# A minibinder for the xylosyltransferase oxt-like protein of Mytilus

The target is a xylosyltransferase oxt-like protein from Mytilus, possibly a single domain of it.

Target sequence: MNPDVSPTAAVSCLIKTCQNGNCVNDSCQCTPNYAGDYCQKAYSLSGCYWNDLPVELIIPLITPQICVDACIKGSYEYAGLRIGYRCKCGTNISDPFQAAMSACDVDCNGDSAYKCGGAQAMSIYHIV

Starting minibinder sequence: MEVLAVIFRVKVNGEPIIFEKDPSSKLYLVTKNGESRYLTDEEFEKEFPEEFKKKESFIKKILQ

Co-folded model of the target and the binder:
Amino acid sequence: MNPDVSPTAAVSCLIKTCQNGNCVNDSCQCTPNYAGDYCQKAYSLSGCYWNDLPVELIIPLITPQICVDACIKGSYEYAGLRIGYRCKCGTNISDPFQAAMSACDVDCNGDSAYKCGGAQAMSIYHIV
Amino acid sequence: MEVLAVIFRVKVNGEPIIFEKDPSSKLYLVTKNGESRYLTDEEFEKEFPEEFKKKESFIKKILQ
């Protein structure tokens, strides 16, 4: 038995099994393209869109995985990134209006290896 | 993760409303018909009970 396990709301690594990641400090560290409290959700880039989504989170050091993880907490199925630091969440893309990928040319402020939308378009990820 | 704002764009009885929660002020900013009001959590729950119920858990998880 591990006597250092806190009985708080956080689930300890001693009993937490991460699907697509490893538990570190009672939090799952997910491999790329997975997110959620247990890394149980896959996500993938659907494309670049002119559409909007109804919920917005301002996250200065955003990555696609951070935005997706935040949207999962609200049970949203879509996560969109815009202008390098804005995260938007939604349940669907009503009347999709796809943009060329060149419209999503702004790097993510938290990781320049990814694009986080553009000045007006969003990089939208689908969460499965 | 540092979240500086949470903004919801919804329709309530067919009318578009914006709810914005700023963690530093602990107030909701509610914008309807281009007019904005600040509400406490208690005022928001009283005036928009269904929207408060839908959003409270998410806001707590995001803003911790």
């Amino acid at each position: 038995m591990n006597p250092d396990v806190s009985p708080t709301a956080a689930v300890s690594c001693l009993i937490k099994t991460c699907q697509n990641g490893n538990c570190v400090n009672d939090s799952c560290q997910c491999t790329p393209n997975y997110a959620g409290d247990y890394c149980q959700k896959a996500y993938s880039l659907s494309g670049c869109y002119w559409n909007d989504l109804p919920v917005e989170l301002i996250i200065p050091l955003i990555t696609p995985q951070i935005c997706v993880d935040a949207c999962i907490k609200g049970s949203y199925e879509y996560a969109g990134l815009r202008i390098g630091y804005r995260c938007k969440c939604g349940t669907n893309i009503s009347d999709p209006f796809q943009a060329a990928m060149s419209a999503c040319d702004v790097d993510c402020n938290g990781d320049s290896a990814y694009k986080c939308g553009g000045a007006q378009a969003m990089s939208i990820y689908h969460i499965v | 993760m540092e979240v500086l704002a949470v903004i919801f764009r919804v329709k309530v009885n067919g009318e578009p409303i914006i709810f914005e929660k700023d963690p530093s002020s602990k107030l909701y900013l509610v914008t309807k018909n281009g007019e904005s009001r600040y509400l406490t959590d208690e005022e928001f729950e009283k005036e928009f009970p269904e929207e408060f119920k839908k959003k409270e858990s998410f806001i707590k998880k995001i803003l911790q």

Nothing here was tested at the bench: the structures and every effect on binding are a model's predictions.

## E2L/A5E/I62V

This variant combined E2L, A5E and I62V, and it was predicted to score far below the parent sequence, here the starting design. It was set aside, as was every later variant that failed to beat its parent. Ala5 sat on the binder's first strand, trading backbone H-bonds with the target's Ile58 and resting against it. Ile62, on the second helix, met Leu57 and Ala70. The model could not settle where the variant sat, so its new contacts are unreadable. A charged Glu facing Ile58 probably hurt, though the three swaps were not separated.

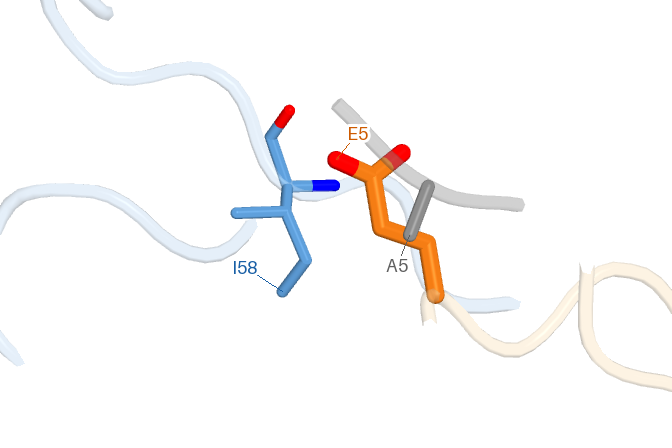
A5E laid onto the earlier pose, with the old side chain in gray, the new one in orange and the target's Ile58 in blue. These views use one predicted model apiece and draw its polar contacts as dashes; some don't hold up in repeat predictions, and the text doesn't count them.

## A5L/R9Y/F58I

The swaps A5L, R9Y and F58I came together, and the predicted result was again far below the parent sequence. Arg9 had paired its backbone with the target's Pro54 and formed a salt bridge with Glu56, while lying close to the like-charged Lys88. Phe58, on the second helix, covered Leu57, Lys73, Gly74 and Tyr76. No dependable placement emerged. Ile lacks the aromatic ring of Phe, which may have weakened that patch, but the bulkier Leu5 and the lost Arg9 charge are equally open to blame.

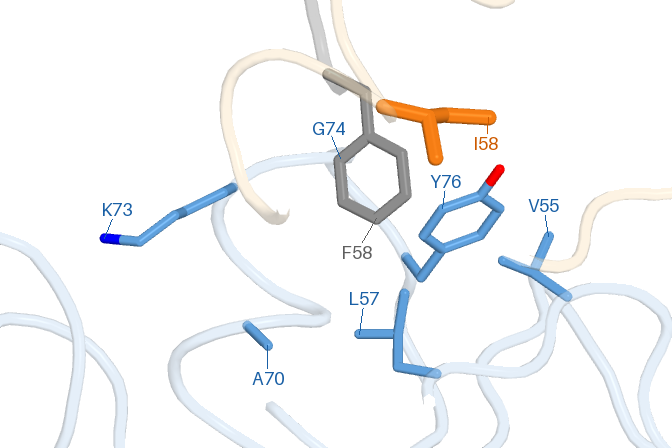
F58I laid onto the earlier pose, near the target's Val55, Leu57, Ala70, Lys73, Gly74 and Tyr76.

## I7V/K61R/I62S

Here I7V, K61R and I62S were tried, and the variant scored far below the parent sequence in prediction. Ile7 had paired its backbone with the target's Glu56 and lain against that residue; Lys61 had rested on Lys73, and Ile62 on Leu57 and Ala70. With no stable placement, the new contacts cannot be described. The likeliest burden was I62S, which put a small polar group where a greasy one had met Leu57 and Ala70.

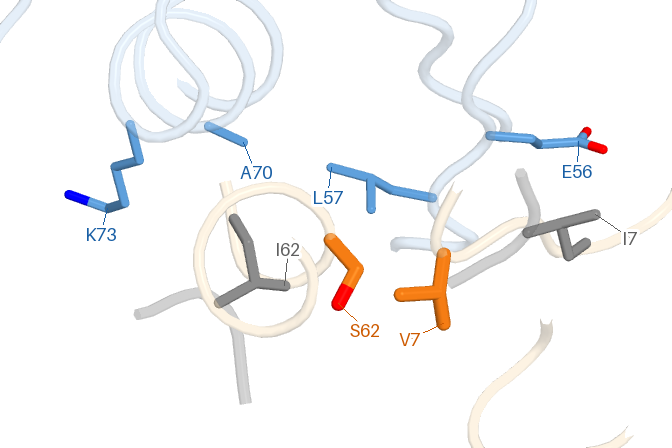
I7V and I62S laid onto the earlier pose, near the target's Glu56, Leu57, Ala70 and Lys73.

## M1Y/F8N/R9M

M1Y, F8N and R9M together were expected to bind far less well than the parent sequence. Met1, in the leading loop, had covered the target's Ile59 and Ile66. Tyr1 kept Ile66, reached Ala70 and gained an H-bond to Asp69, but left Ile59. Asn8 kept only a slight touch on Val55, which Phe8 had covered. Met9 held the backbone pairing with Pro54 but lost the salt bridge to Glu56. Polar Asn is a poor match for Val55, which plausibly outweighed the new H-bond.

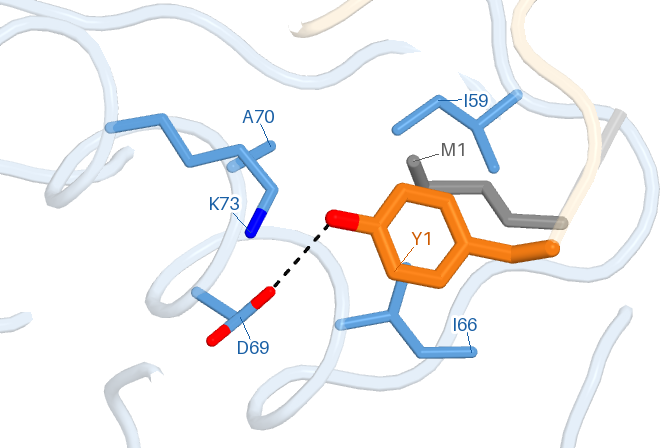
M1Y near the target's Ile59, Ile66, Asp69, Ala70 and Lys73.

## L4H/I7V/K61Y

The variant carried L4H, I7V and K61Y, and its predicted score fell far below the parent sequence. His4 kept everything Leu4 had: backbone pairing with the target's Ile58 and contact with Ile58 and Pro60. Val7 held its backbone pairing but no longer covered Glu56. Tyr61 stayed on Lys73 and added an H-bond to Asp37. On paper, little was lost, so the contact list does not account for so large a drop. One possibility is that His, more polar than Leu, suited Ile58 and Pro60 less well.

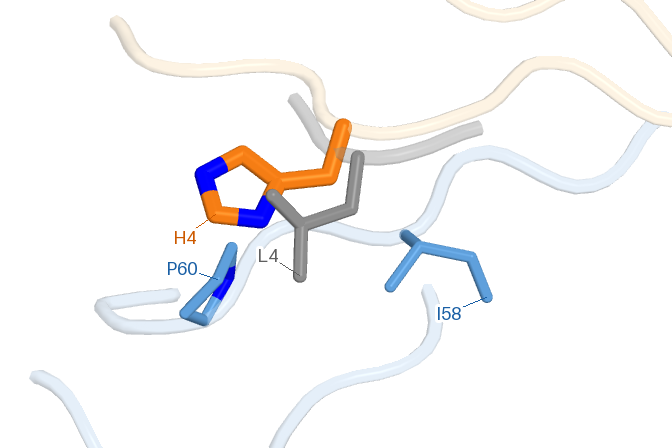
L4H near the target's Ile58 and Pro60.

## E2F/L4I/F58L

With E2F, L4I and F58L in place, the variant was predicted to land far below the parent sequence. Phe2 made only the same faint contacts as Glu2, with the target's Ile58, Ile59 and Pro60, and Ile4 reproduced the contacts of Leu4. The change showed at position 58, where Leu kept Gly74 and Tyr76 but let go of Leu57 and Lys73. Arg9 also lost its backbone pairing with Pro54. The loss of the aromatic ring is a reasonable suspect, not a proven one.

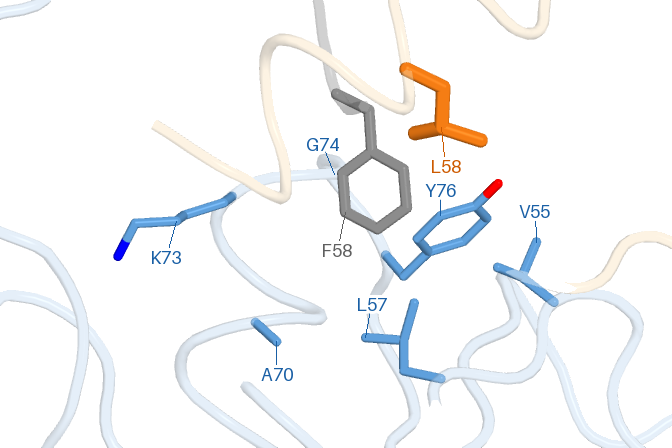
F58L near the target's Val55, Leu57, Ala70, Lys73, Gly74 and Tyr76.

## R9H/D22E/I62V

R9H, D22E and I62V were combined, and this variant scored above the parent sequence in prediction, so all three swaps were carried forward. His9 kept the backbone pairing with the target's Pro54 but gave up the salt bridge to Glu56, along with the like charge near Lys88. Val62 moved from Leu57 and Ala70 to Lys73. Residue 22, on the second strand, had no steady target contact before or after. Easing the repulsion from Lys88 may have helped, but R9M had also removed that charge in a variant that fell, so this cannot be the whole story.

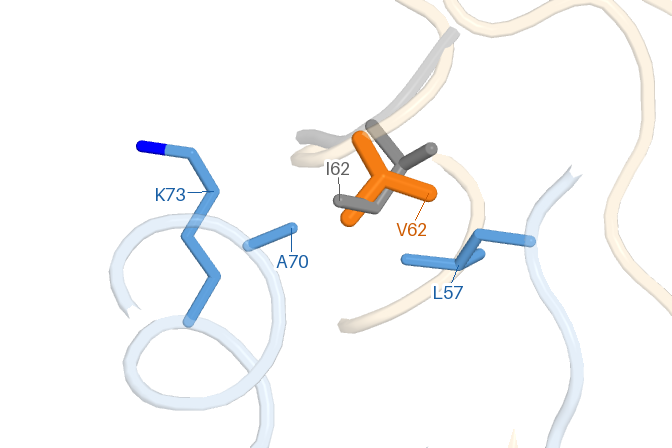
I62V near the target's Leu57, Ala70 and Lys73.

## E2Q/L4A/I7M

Made on the new parent sequence, E2Q, L4A and I7M gave a variant predicted to score below it, by a plain margin. The listed contacts barely moved. Gln2 still only brushed the target's Ile58, Ile59 and Pro60; Ala4 kept its pairing with Ile58 and its contact with Pro60; Met7 stayed with Glu56 and Ile58. Ala is much smaller than Leu, so it probably covered less of Ile58 and Pro60 even though both contacts persisted.

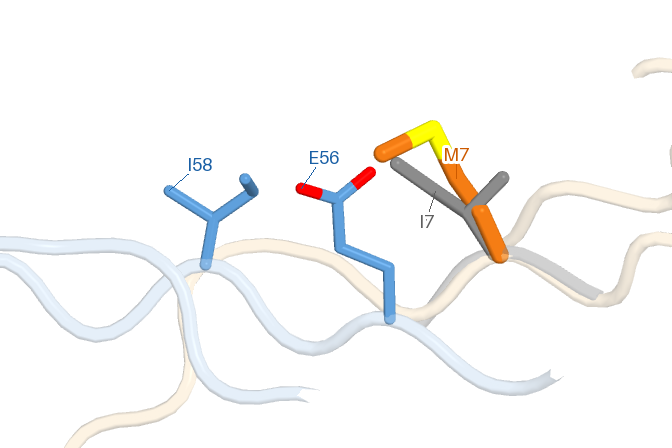
I7M near the target's Glu56 and Ile58.

## P23M/K55M/S57K

P23M, K55M and S57K produced a variant that scored above the parent sequence in prediction, and it became the new parent. None of these residues, one in a loop and two on the second helix, had a steady target contact before or after. Elsewhere, His9 now rested on the target's Pro54 as well as pairing with it, and Val62 regained Leu57. The gain may have come through such indirect adjustments, but the contacts do not say how, or which swap mattered.

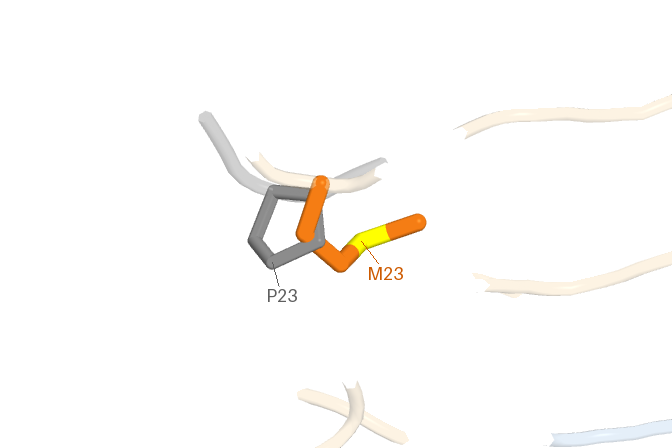
P23M, with no target residue close enough to be drawn.

## E2K/V3F/V6A

E2K, V3F and V6A left the predicted score about level with the parent sequence, so the parent was retained. Phe3 moved from the target's Ile59 to Leu57, while Ala6 kept only a light touch on Leu57, which Val6 had covered. Met1 lost Ile59 but gained Ala70, and Val62 gained Ala70 too. A larger greasy side chain at 3 may have made up for the smaller one at 6, since both met Leu57.

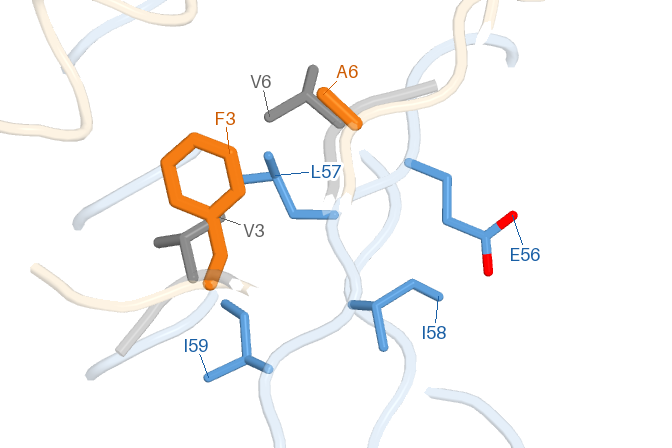
V3F and V6A near the target's Glu56, Leu57, Ile58 and Ile59.

## H9L/F58L/K61Q

This variant joined H9L, F58L and K61Q, and it was predicted to score far below the parent sequence. The binder shifted on the target. Leu9 lost its backbone pairing with Pro54 and lay against Pro60 instead. Leu58 and Gln61 had no steady contact left, where Phe58 had covered Val55, Leu57, Gly74 and Tyr76, and Lys61 had rested on Lys73. Swapping Phe for a smaller, non-aromatic side chain probably loosened the helix, though the other two swaps may have contributed.

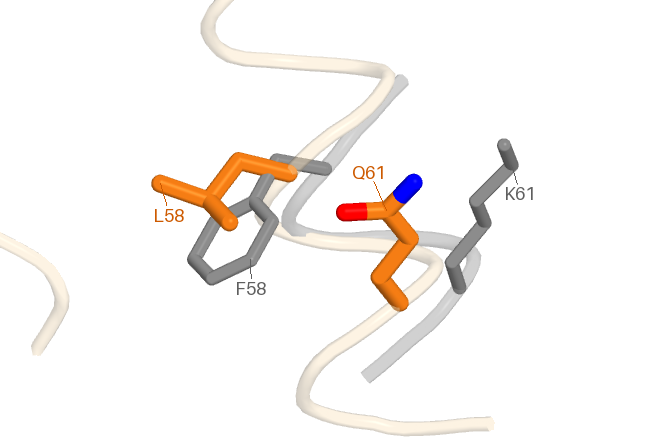
F58L and K61Q, with the old binder laid onto the new pose and no target residue close enough to be drawn.

## M1W/A5T/Q64Y

M1W, A5T and Q64Y sent the predicted score far below the parent sequence. Trp1 kept the target's Ile59 and Ile66 and added Ala70, and Thr5 retained both its backbone pairing and its contact with Ile58. Tyr64, in the trailing loop, lost the slight touch Gln64 had on Pro7. Losses appeared nearby: Val6 and Val62 both left Leu57, and Lys61 exchanged Lys73 for an H-bond to Ser75. The bulk of Trp may have disturbed its neighbours, but this is uncertain.

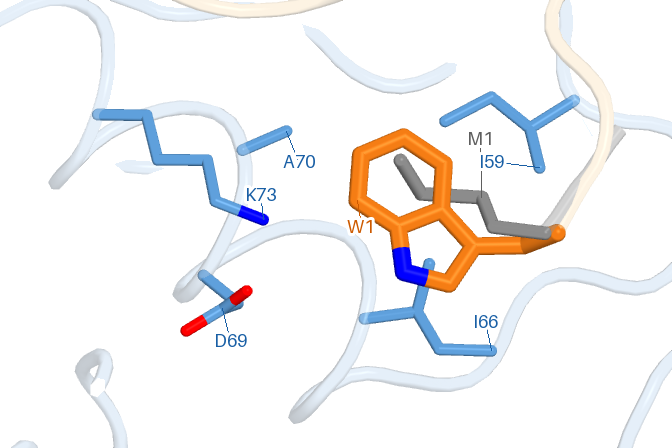
M1W near the target's Ile59, Ile66, Asp69, Ala70 and Lys73.

## M1F/I7M/F8L

M1F, I7M and F8L made a variant whose predicted score was below the parent sequence, though not drastically. Phe1 held the target's Ile59 and Ile66 and added Ala70, and Met7 matched the contacts of Ile7. Leu8 only grazed Pro54 and Val55, where Phe8 had covered Val55, and Val3 lost Ile59. The smaller side chain at 8 is the most visible weakness, and a plausible cause.

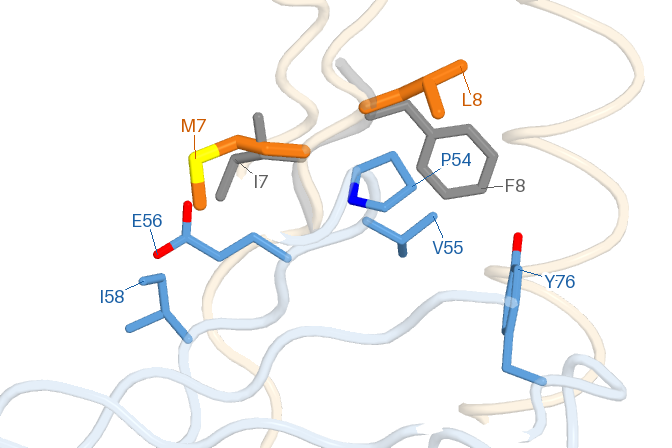
I7M and F8L near the target's Pro54, Val55, Glu56, Ile58 and Tyr76.

## E2K/F8P/F58L

E2K, F8P and F58L were introduced together, and the variant was predicted to fall far below the parent sequence. No trustworthy placement came out, so only the old contacts can be discussed: Phe8 on the target's Val55, and Phe58 on Val55, Leu57, Gly74 and Tyr76. Pro lacks a backbone N–H and tends to disrupt strands, so F8P was probably costly in the middle of the pairing strand.

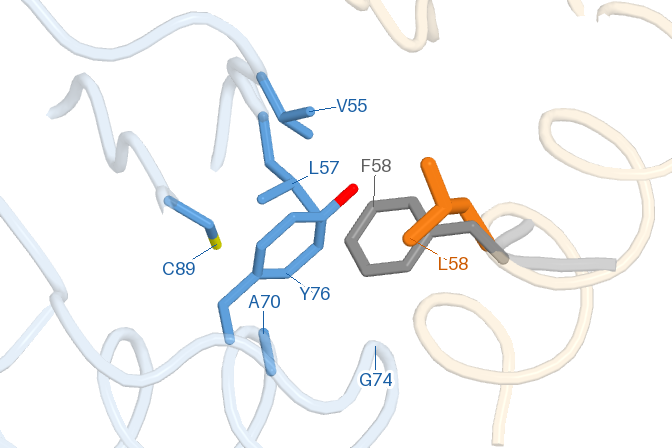
F58L laid onto the earlier pose, near the target's Val55, Leu57, Ala70, Gly74, Tyr76 and Cys89.

## A5G/F8Y/Q64R

The swaps were A5G, F8Y and Q64R, and the predicted score came out below the parent sequence. Gly5 kept the backbone pairing with the target's Ile58 but, having no side chain, no longer lay against it. Tyr8 still covered Val55. Arg64 formed a new salt bridge with Asp37, yet this did not rescue the variant. Losing the small greasy contact at 5 is a likely part of the cost.

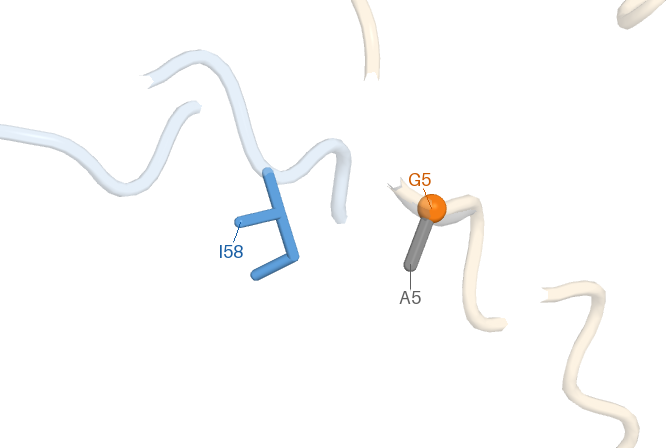
A5G near the target's Ile58.

## V6L/F8L/F58L

V6L, F8L and F58L put Leu at three positions, and the variant scored below the parent sequence in prediction. Leu6 stayed on the target's Leu57. Leu8 merely skimmed Pro54 and Val55, and Leu58 kept Val55 and Tyr76 but lost Leu57 and Gly74. Lys61 gained an H-bond to Ser75, and Val62 gained Ala70. Leu is greasy but smaller than Phe and not aromatic, which probably explains the thinner cover at 8 and 58.

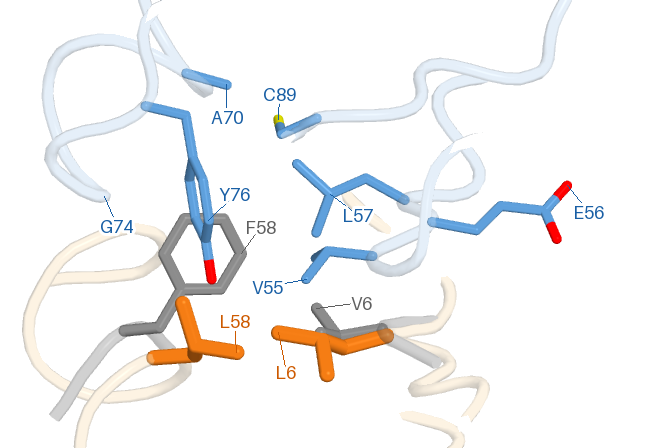
V6L and F58L near the target's Val55, Glu56, Leu57, Ala70, Gly74, Tyr76 and Cys89.

## A5D/K61R/V62T

A5D, K61R and V62T gave a variant predicted to score far below the parent sequence. The model found no settled placement. In the parent, Ala5 had paired with and rested on the target's Ile58, Lys61 had met Lys73, and Val62 had covered Leu57 and Lys73. A negative charge set against Ile58 was probably the heaviest burden, with the more polar Thr62 a possible second.

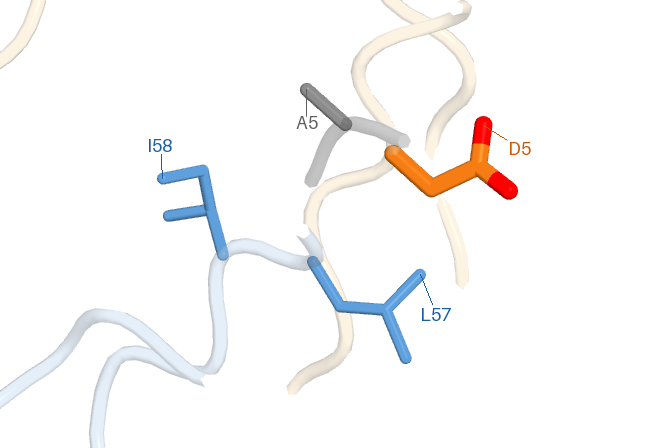
A5D near the target's Leu57 and Ile58.

## The final design

The best design was the parent sequence that arose from P23M/K55M/S57K, which also carries R9H, D22E and I62V. It was predicted to score far above the start.

Final sequence: MEVLAVIFHVKVNGEPIIFEKEMSSKLYLVTKNGESRYLTDEEFEKEFPEEFKKMEKFIKKVLQ

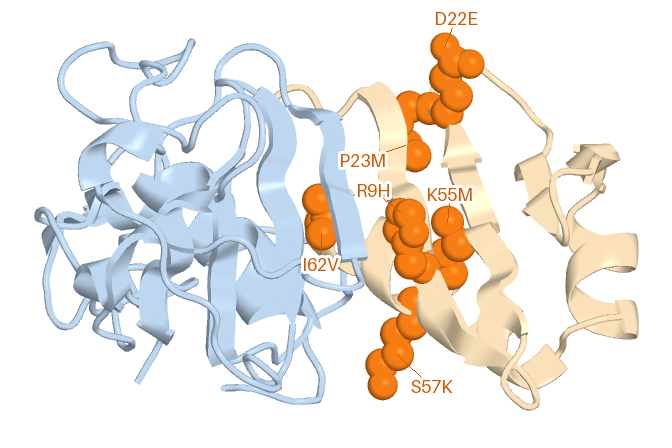
The whole final complex, with the target in pale blue, the binder in pale orange and the side chains that differ from the start as orange spheres.

## What this target wants from a binder

The predictions favor a strand, binder residues 4 to 9, that pairs by its backbone with the target's Pro54, Glu56 and Ile58, backed by a helix presenting Phe58, Lys61 and Val62.

Position 5 is best kept as Ala: Glu, Asp, Leu, Thr and Gly all appeared in variants that fell. Phe is favored at 8 over Val55 and at 58 over Leu57, Gly74 and Tyr76; every variant that replaced either one lost ground, always alongside other swaps. Leu4 and Ile7 also look worth keeping, although their substitutes often preserved the contacts. At 1, Met outlasted Tyr, Trp and Phe, even where these gained contacts.

Position 62 wants a greasy side chain, and Val was part of an improvement, whereas Ser and Thr came with large drops. His at 9 belonged to that same improvement, while Tyr, Met and Leu there did not succeed. Lys61 is the safer choice over Arg, Tyr or Gln. Positions 3 and 6 seem more forgiving, provided the side chains stay greasy.

Avoid charge against Ile58, Pro in the strand, and trading aromatic cover for a new polar contact at the edge. Finally, residues away from the interface deserve attention: swaps at 23, 55 and 57 raised the predicted score together, for reasons the contacts leave open.